Reading substitutions in a minibinder against a VCBS repeat-containing protein

The starting design is a 63-residue minibinder set against a VCBS repeat-containing protein from Bacillaceae. Every structure and outcome here is a computational prediction of the interface, and nothing was measured at the bench.

Target sequence: MKAVKYVFLCACFLFVNFPLQADAAQKSEEVKLKSYMIDVTGDGQKDQLTLYGIPFNEKTKYFKEFKLVSINQKGKAVHHVTGGFSPSLLFADINSDRALEVILEIPTGGSAHSCDYYAFNVYNQEIEELPLPKPLNLNGSFKNNYRANFIIPENNQSFVLNLIKHKPVYDKLGLYKKGKLNEPQETLIGEFHSLTAKDVNHDGINELIGKQTISGASVSDVIAEVSSFWNYEQEKWVLKNVLVNSK

Starting design: MEITKEQAREIVKKKRKNNPKAADRIEYHLEMLPNPTIKIRPTSQGIYFQIIYDGKVYDDELK

A model of the two together, with the target as the first chain:
């Protein structure tokens, strides 16, 4: 304890022995959300990885910003991301570099339960953001006879959903009259509500599986779930397959 | 139909009583996203919202 003998005593203490007032004031700033002891740098030693959030307001548990911090014997790395709702972390080797990547899932809400996703490489003094697959941009249109036609631009596939199970509801809503569509209307497509890593081929390389919801007359009118399968190839995500599970 | 941020806030205010959580989410995105495109459309259940920013869609429904 030195140098700040009267006025500066608090300044020197601010860096070594934080005063209680500074701790109390920090209550409204950043909050520790998740903490792990895990090897994310790939050196065989566990790193201290911590996710912080800066609260949006006192009413909700929403965050205007997240901060990811990695600390080990060789350094400290910090990365900031835009906020959202209650975040979670997943750890997987998704780019075949034999180190765990960090996948951050941030719920953004809606009845489709969409999330924002980020992936990171963690180094001793740097956190690098990695690209992730973008959600499929499906174009869906209602057609006569309780059908919906879809185009998946990303792989040039087309498919048709038979919505005859929805006939009583769609007739009552006025979407159809005696099987004729009353006016042009598009279906709804959500963002990813799931993005998971799995070694699908058992080759030691994880693939990503993204899931999106297709809705019909309203967001709660779920008509299909779409699963997209992605490989990491030459520093980009390549769509390998799309499965549609009608509801 | 594309609407302004102020029009969106007015709709949320009118619908908040029956949609407290959706209203909180929409207001969050309206505050946090600079200059988004905001679209609405009627649905069987109410009003479907899309707040579009940087290629991402933040959707919700107000009943």

The binder's second helix lies across an aromatic patch formed by target F56, Y62, F63 and F85. Its three strands meet target loops around L188 and S218, with the third also reaching target T108, D116 and E191. Each variant is compared with the parent, the best design so far, and substitutions always refer to the binder.

The first variant is R25I, replacing a helix 2 arginine that rests on target F85 and G109. It is predicted to strengthen binding and becomes the parent. The binder shifts, and I25 lies against target Y62 and F85. A compact hydrocarbon side chain probably suits these rings better than a long, charged one.

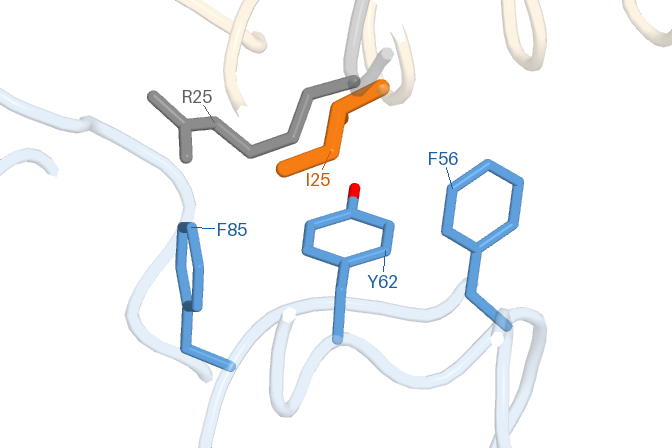
R25I near target F56, Y62 and F85, with the old side chain gray, the new one orange and target residues blue. Each close-up shows one of several predicted models, with close polar atoms joined by dashes; only those that persist from model to model count as bonds in the text.

Next come T43Y and K56Y. Binder T43 touches target S218, while K56 lies along target D116 and Y118 and hydrogen-bonds to the backbone of Y117. The pair is inferior by the score and is dropped. Y43 reaches target L188, S218 and V219, but Y56 only grazes the target, and binder S44 and Q45 lose contacts as the pose shifts. Either ring could be responsible.

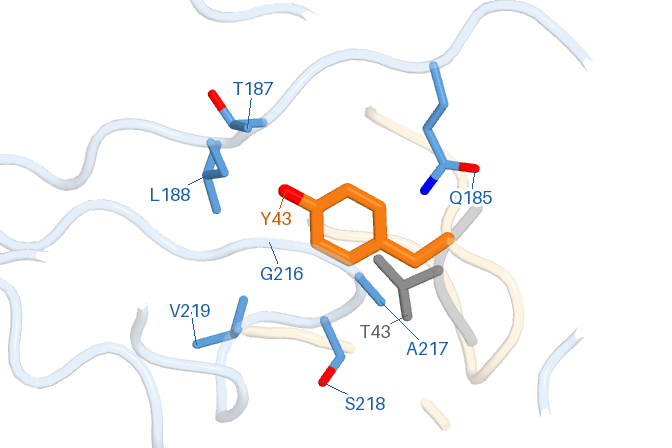
T43Y beside target L188, S218, V219 and their neighbors.

I25L and K56N alter the isoleucine on target Y62 and F85 and the lysine beside target D116. Together they are predicted to destabilize the complex greatly, so the parent stays. No reliable placement emerges. Asparagine lacks lysine's reach and charge, but leucine's different branching could also matter.

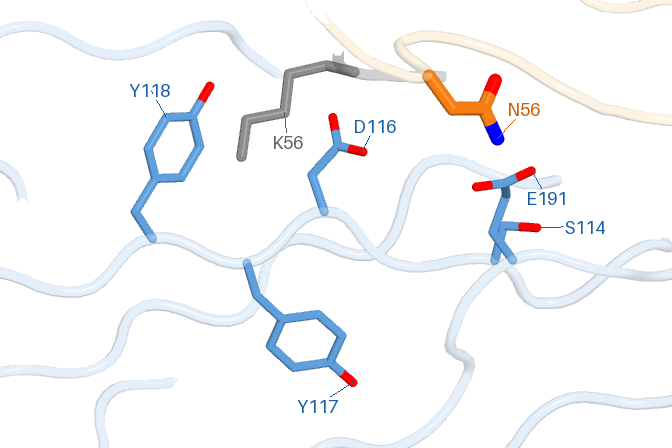
K56N near target D116, Y117 and Y118.

Another variant combines K21E and R41G. Binder K21 touches target T60, and R41, on strand 1, hydrogen-bonds to the backbone of target E186 and T187 while resting on L188. Predicted binding weakens, and neither is kept. The binder adopts a different pose, with E21 brushing target Y62 and G41 making no lasting contact. Losing the arginine's grip is a plausible cause, though it is not isolated here.

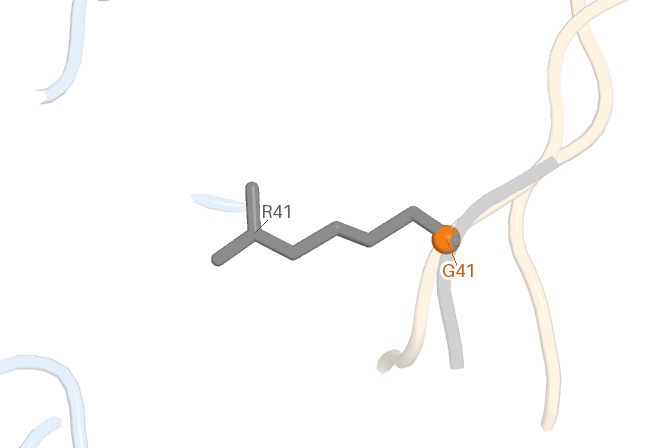
R41G, with no target residue near enough to draw.

K15R changes a helix 1 residue with no stable target contact, and Y28L accompanies it, replacing a tyrosine now against target F56 and K64. This variant is superior by the score and becomes the parent. R15 also stays off the target, while L28 meets target F56 and Y62. In the shifted pose, binder Y58 gains a hydrogen bond to target D116. The reseating may explain the gain, but neither substitution can be credited alone.

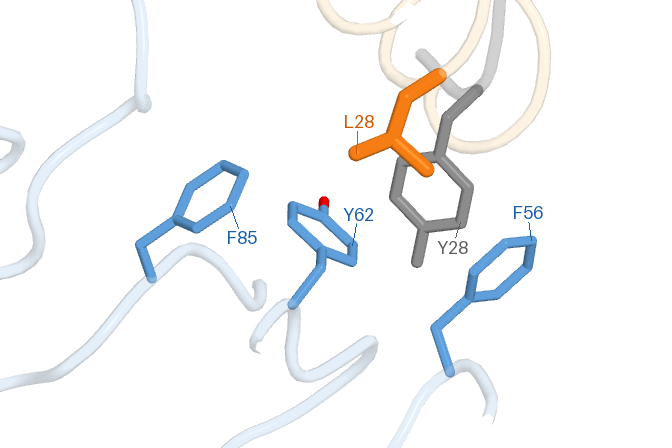
Y28L near target F56, Y62 and F85.

L28Y then restores the tyrosine where leucine touches target F56 and Y62, and Q50R replaces a strand 2 glutamine that barely reaches target E191. The combination is predicted to stabilize the complex, and both are carried forward. Y28 keeps the same aromatic partners, and R50 forms a salt bridge with target E191. That charge pairing is an attractive explanation, although the returning ring may contribute.

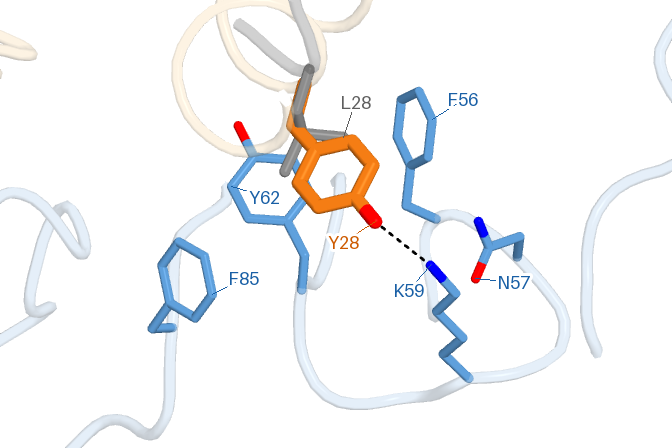
L28Y among target F56, N57, K59, Y62 and F85.

M32E changes a helix 2 methionine nestled against target Y62, K64, T82 and G83. The variant is inferior by the score and is set aside. E32 holds no consistent contact, even with the target's lysine as a possible partner. This spot seems to reward flexible, nonpolar packing, which a carboxylate that prefers water cannot supply.

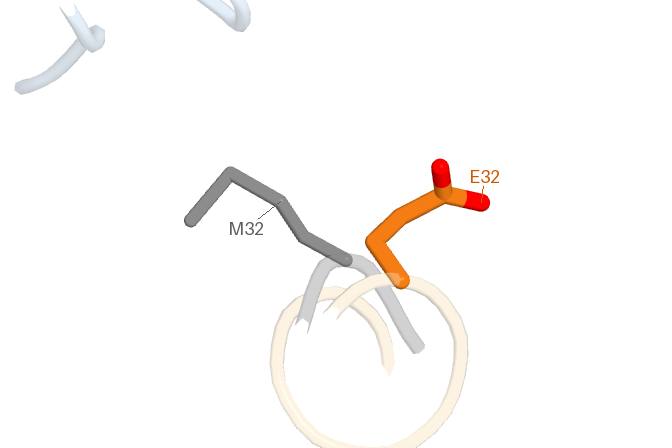
M32E, with no target residue close enough to show.

H29N replaces a histidine that touches target Y62 and T108, hydrogen-bonding to the former and to the backbone of the latter. Predicted binding is essentially unchanged, and the parent is retained. N29 keeps the bond to Y62 but lets go of T108, which gains a hydrogen bond from the backbone of binder V57. The smaller polar residue apparently does enough, perhaps helped by that compensation.

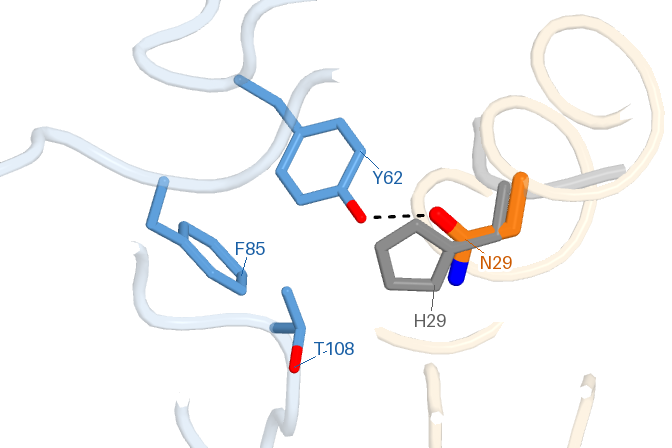
H29N with target Y62, F85 and T108.

R41E reverses the charge beside target E186 and T187, while E61A trims a strand 3 glutamate that touches target V219 and hydrogen-bonds to its backbone. The variant is far inferior by the score and is discarded. It has no dependable pose. Neither new side chain can make its predecessor's hydrogen bonds, and E41 might repel target E186, so either could contribute.

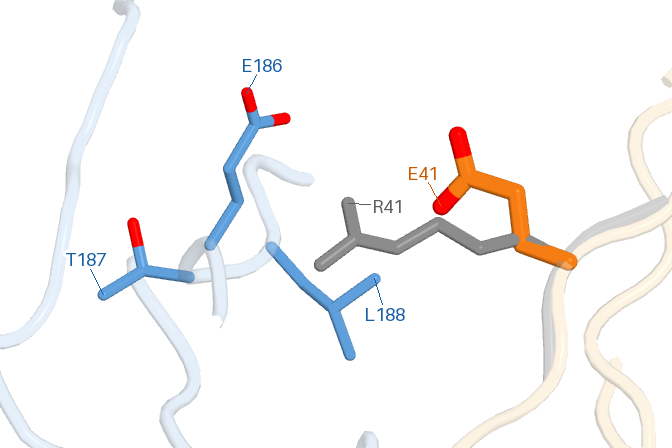
R41E near target E186, T187 and L188.

Y28R and E61Q change the ring on target F56 and Y62 and the glutamate at target V219. A sharp weakening of binding is predicted, leaving the parent in place. Again the binder cannot be placed with confidence. Arginine brings charge to the aromatic patch, and glutamine removes the negative charge at position 61, but their effects cannot be separated.

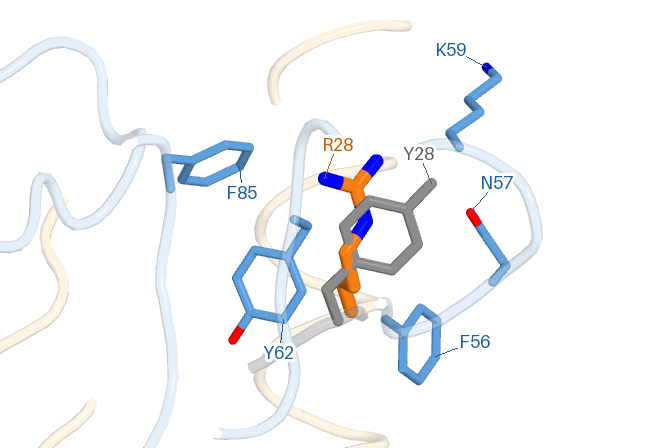
Y28R among target F56, N57, K59, Y62 and F85.

Y28E is paired with K56L, again altering the tyrosine on target F56 and Y62 and the lysine along target D116 to Y118. The complex is predicted to be strongly destabilized, and both are dropped. The pose shifts, E28 retains only target F56, and L56 moves to target T108 and E191. Reduced aromatic packing and the missing lysine hydrogen bond are both likely costs.

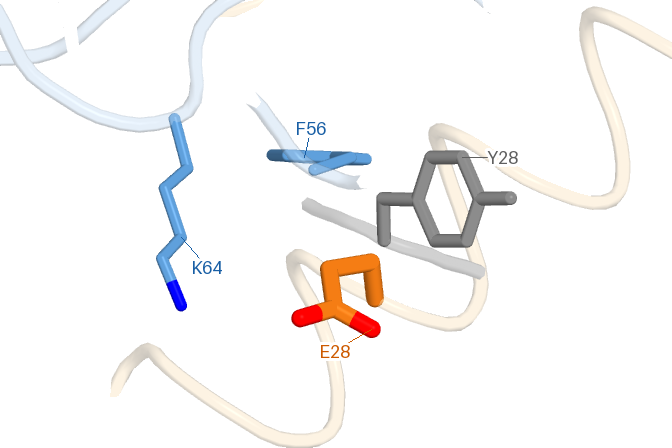
Y28E near target F56 and K64.

E61R acts alone on the glutamate that meets the backbone of target V219. It proves far inferior by the score and is not adopted. No trustworthy pose is found. Backbone NH groups need an acceptor, so a reasonable inference is that this loop favors a carboxylate over a bulky, positive donor. That would also fit the variants containing alanine and glutamine here.

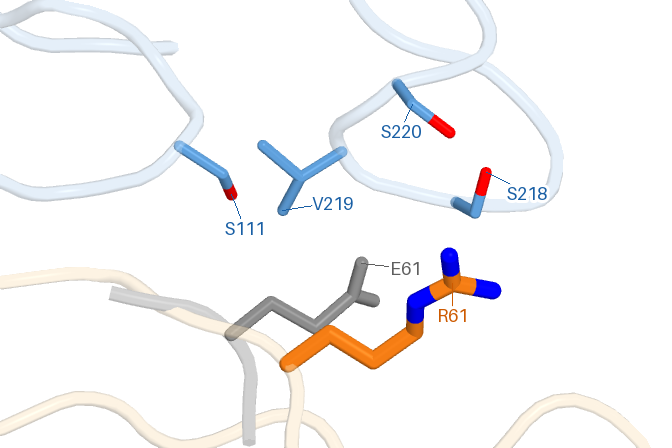
E61R near target S111, S218, V219 and S220.

K56I and Y58F both fall on strand 3, where K56 bonds to the backbone of target Y117, and Y58 touches target T108 and hydrogen-bonds to D116. Predicted binding is much weaker, so the parent stands. I56 touches only target E191, and F58 only T108. Both have left target D116, suggesting that this acidic site needs polar partners, although their separate shares are unknown.

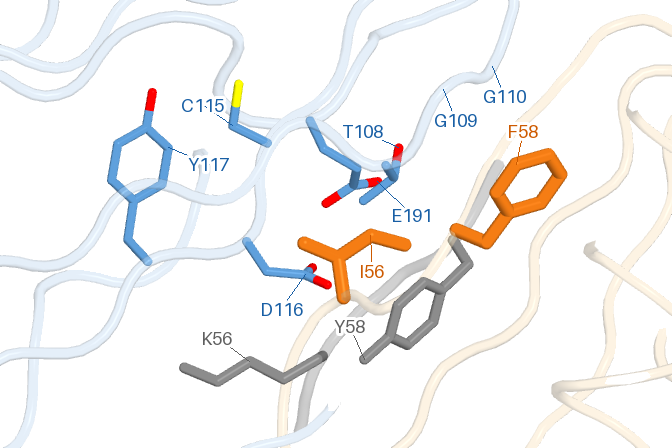
K56I and Y58F near target T108, D116, Y117 and E191.

R41M replaces only the arginine that bonds to the backbone of target E186 and T187 and lies on L188. The substitution is predicted to destabilize the complex severely and is rejected. M41 still touches target L188, but the hydrogen bonds vanish, and binder T43 and S44 lose their hold on target S218, L173 and A217. Arginine's charged, hydrogen-donating tip probably anchors this region, consistent with the glycine and glutamate variants.

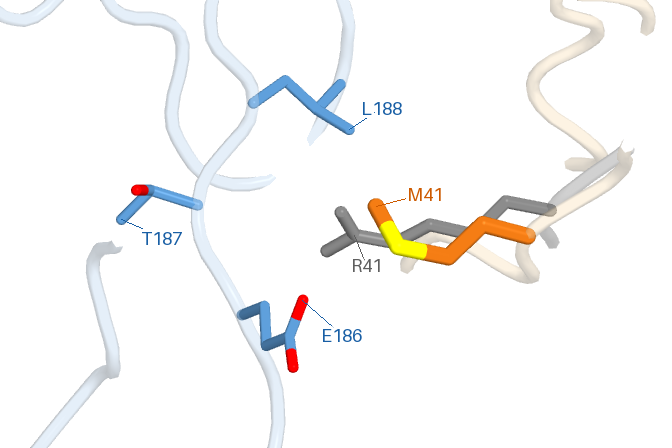
R41M beside target E186, T187 and L188.

D60T changes a strand 3 aspartate that rests on target G110 and hydrogen-bonds to both the side chain and backbone of S111. The result is inferior by the score, and the aspartate stays. T60 scarcely reaches G110 and loses the bonds to S111, while binder K56 loses its bond to target Y117. A carboxylate likely grips this loop in a way that a single hydroxyl cannot.

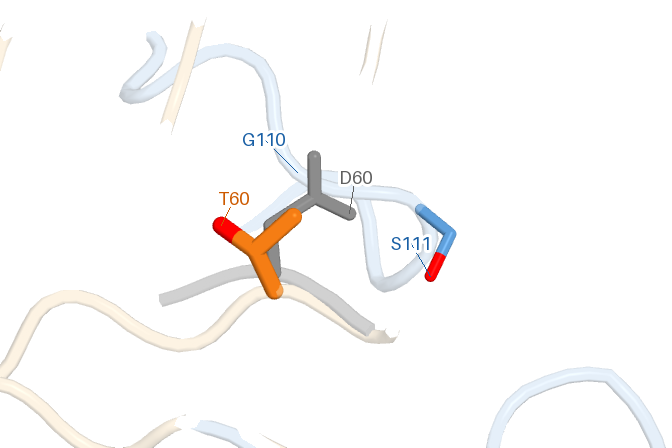
D60T beside target G110 and S111.

The best design overall is the parent produced by L28Y and Q50R. It differs from the start by K15R, R25I and Q50R, is far superior by the score, and has a confidently predicted interface.

Final design: MEITKEQAREIVKKRRKNNPKAADIIEYHLEMLPNPTIKIRPTSQGIYFRIIYDGKVYDDELK

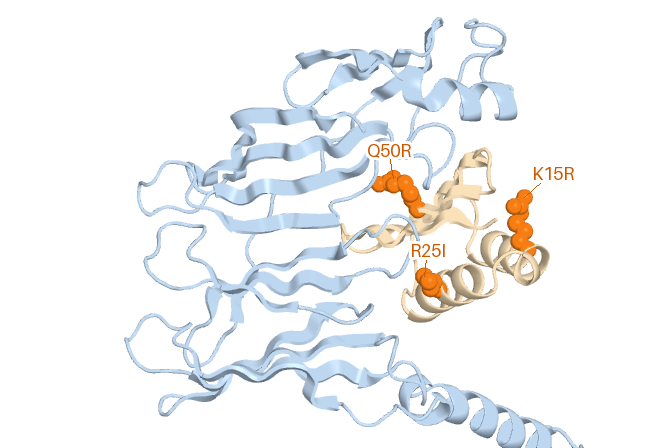
The final complex, with the target pale blue, the binder pale orange and side chains that differ from the start as orange spheres.

For this target, the predictions favor nonpolar packing from helix 2 and specific polar contacts from the strands. On the helix, that means isoleucine at binder position 25 against target F85, tyrosine or possibly leucine at 28 against target F56 and Y62, and methionine at 32. Position 29 accepts histidine or asparagine. Charged residues at 25, 28 and 32 are best avoided, though the evidence at 28 comes from paired substitutions.

On the strands, single substitutions most clearly support binder R41 at the target's E186 and T187 backbone, D60 at target S111, and E61 at target V219. Paired substitutions also favor binder K56 and Y58 near target D116, and R50 opposite target E191. The predictions argue against trading these hydrogen-bonding and charged groups for hydrophobic bulk, or reversing their charges.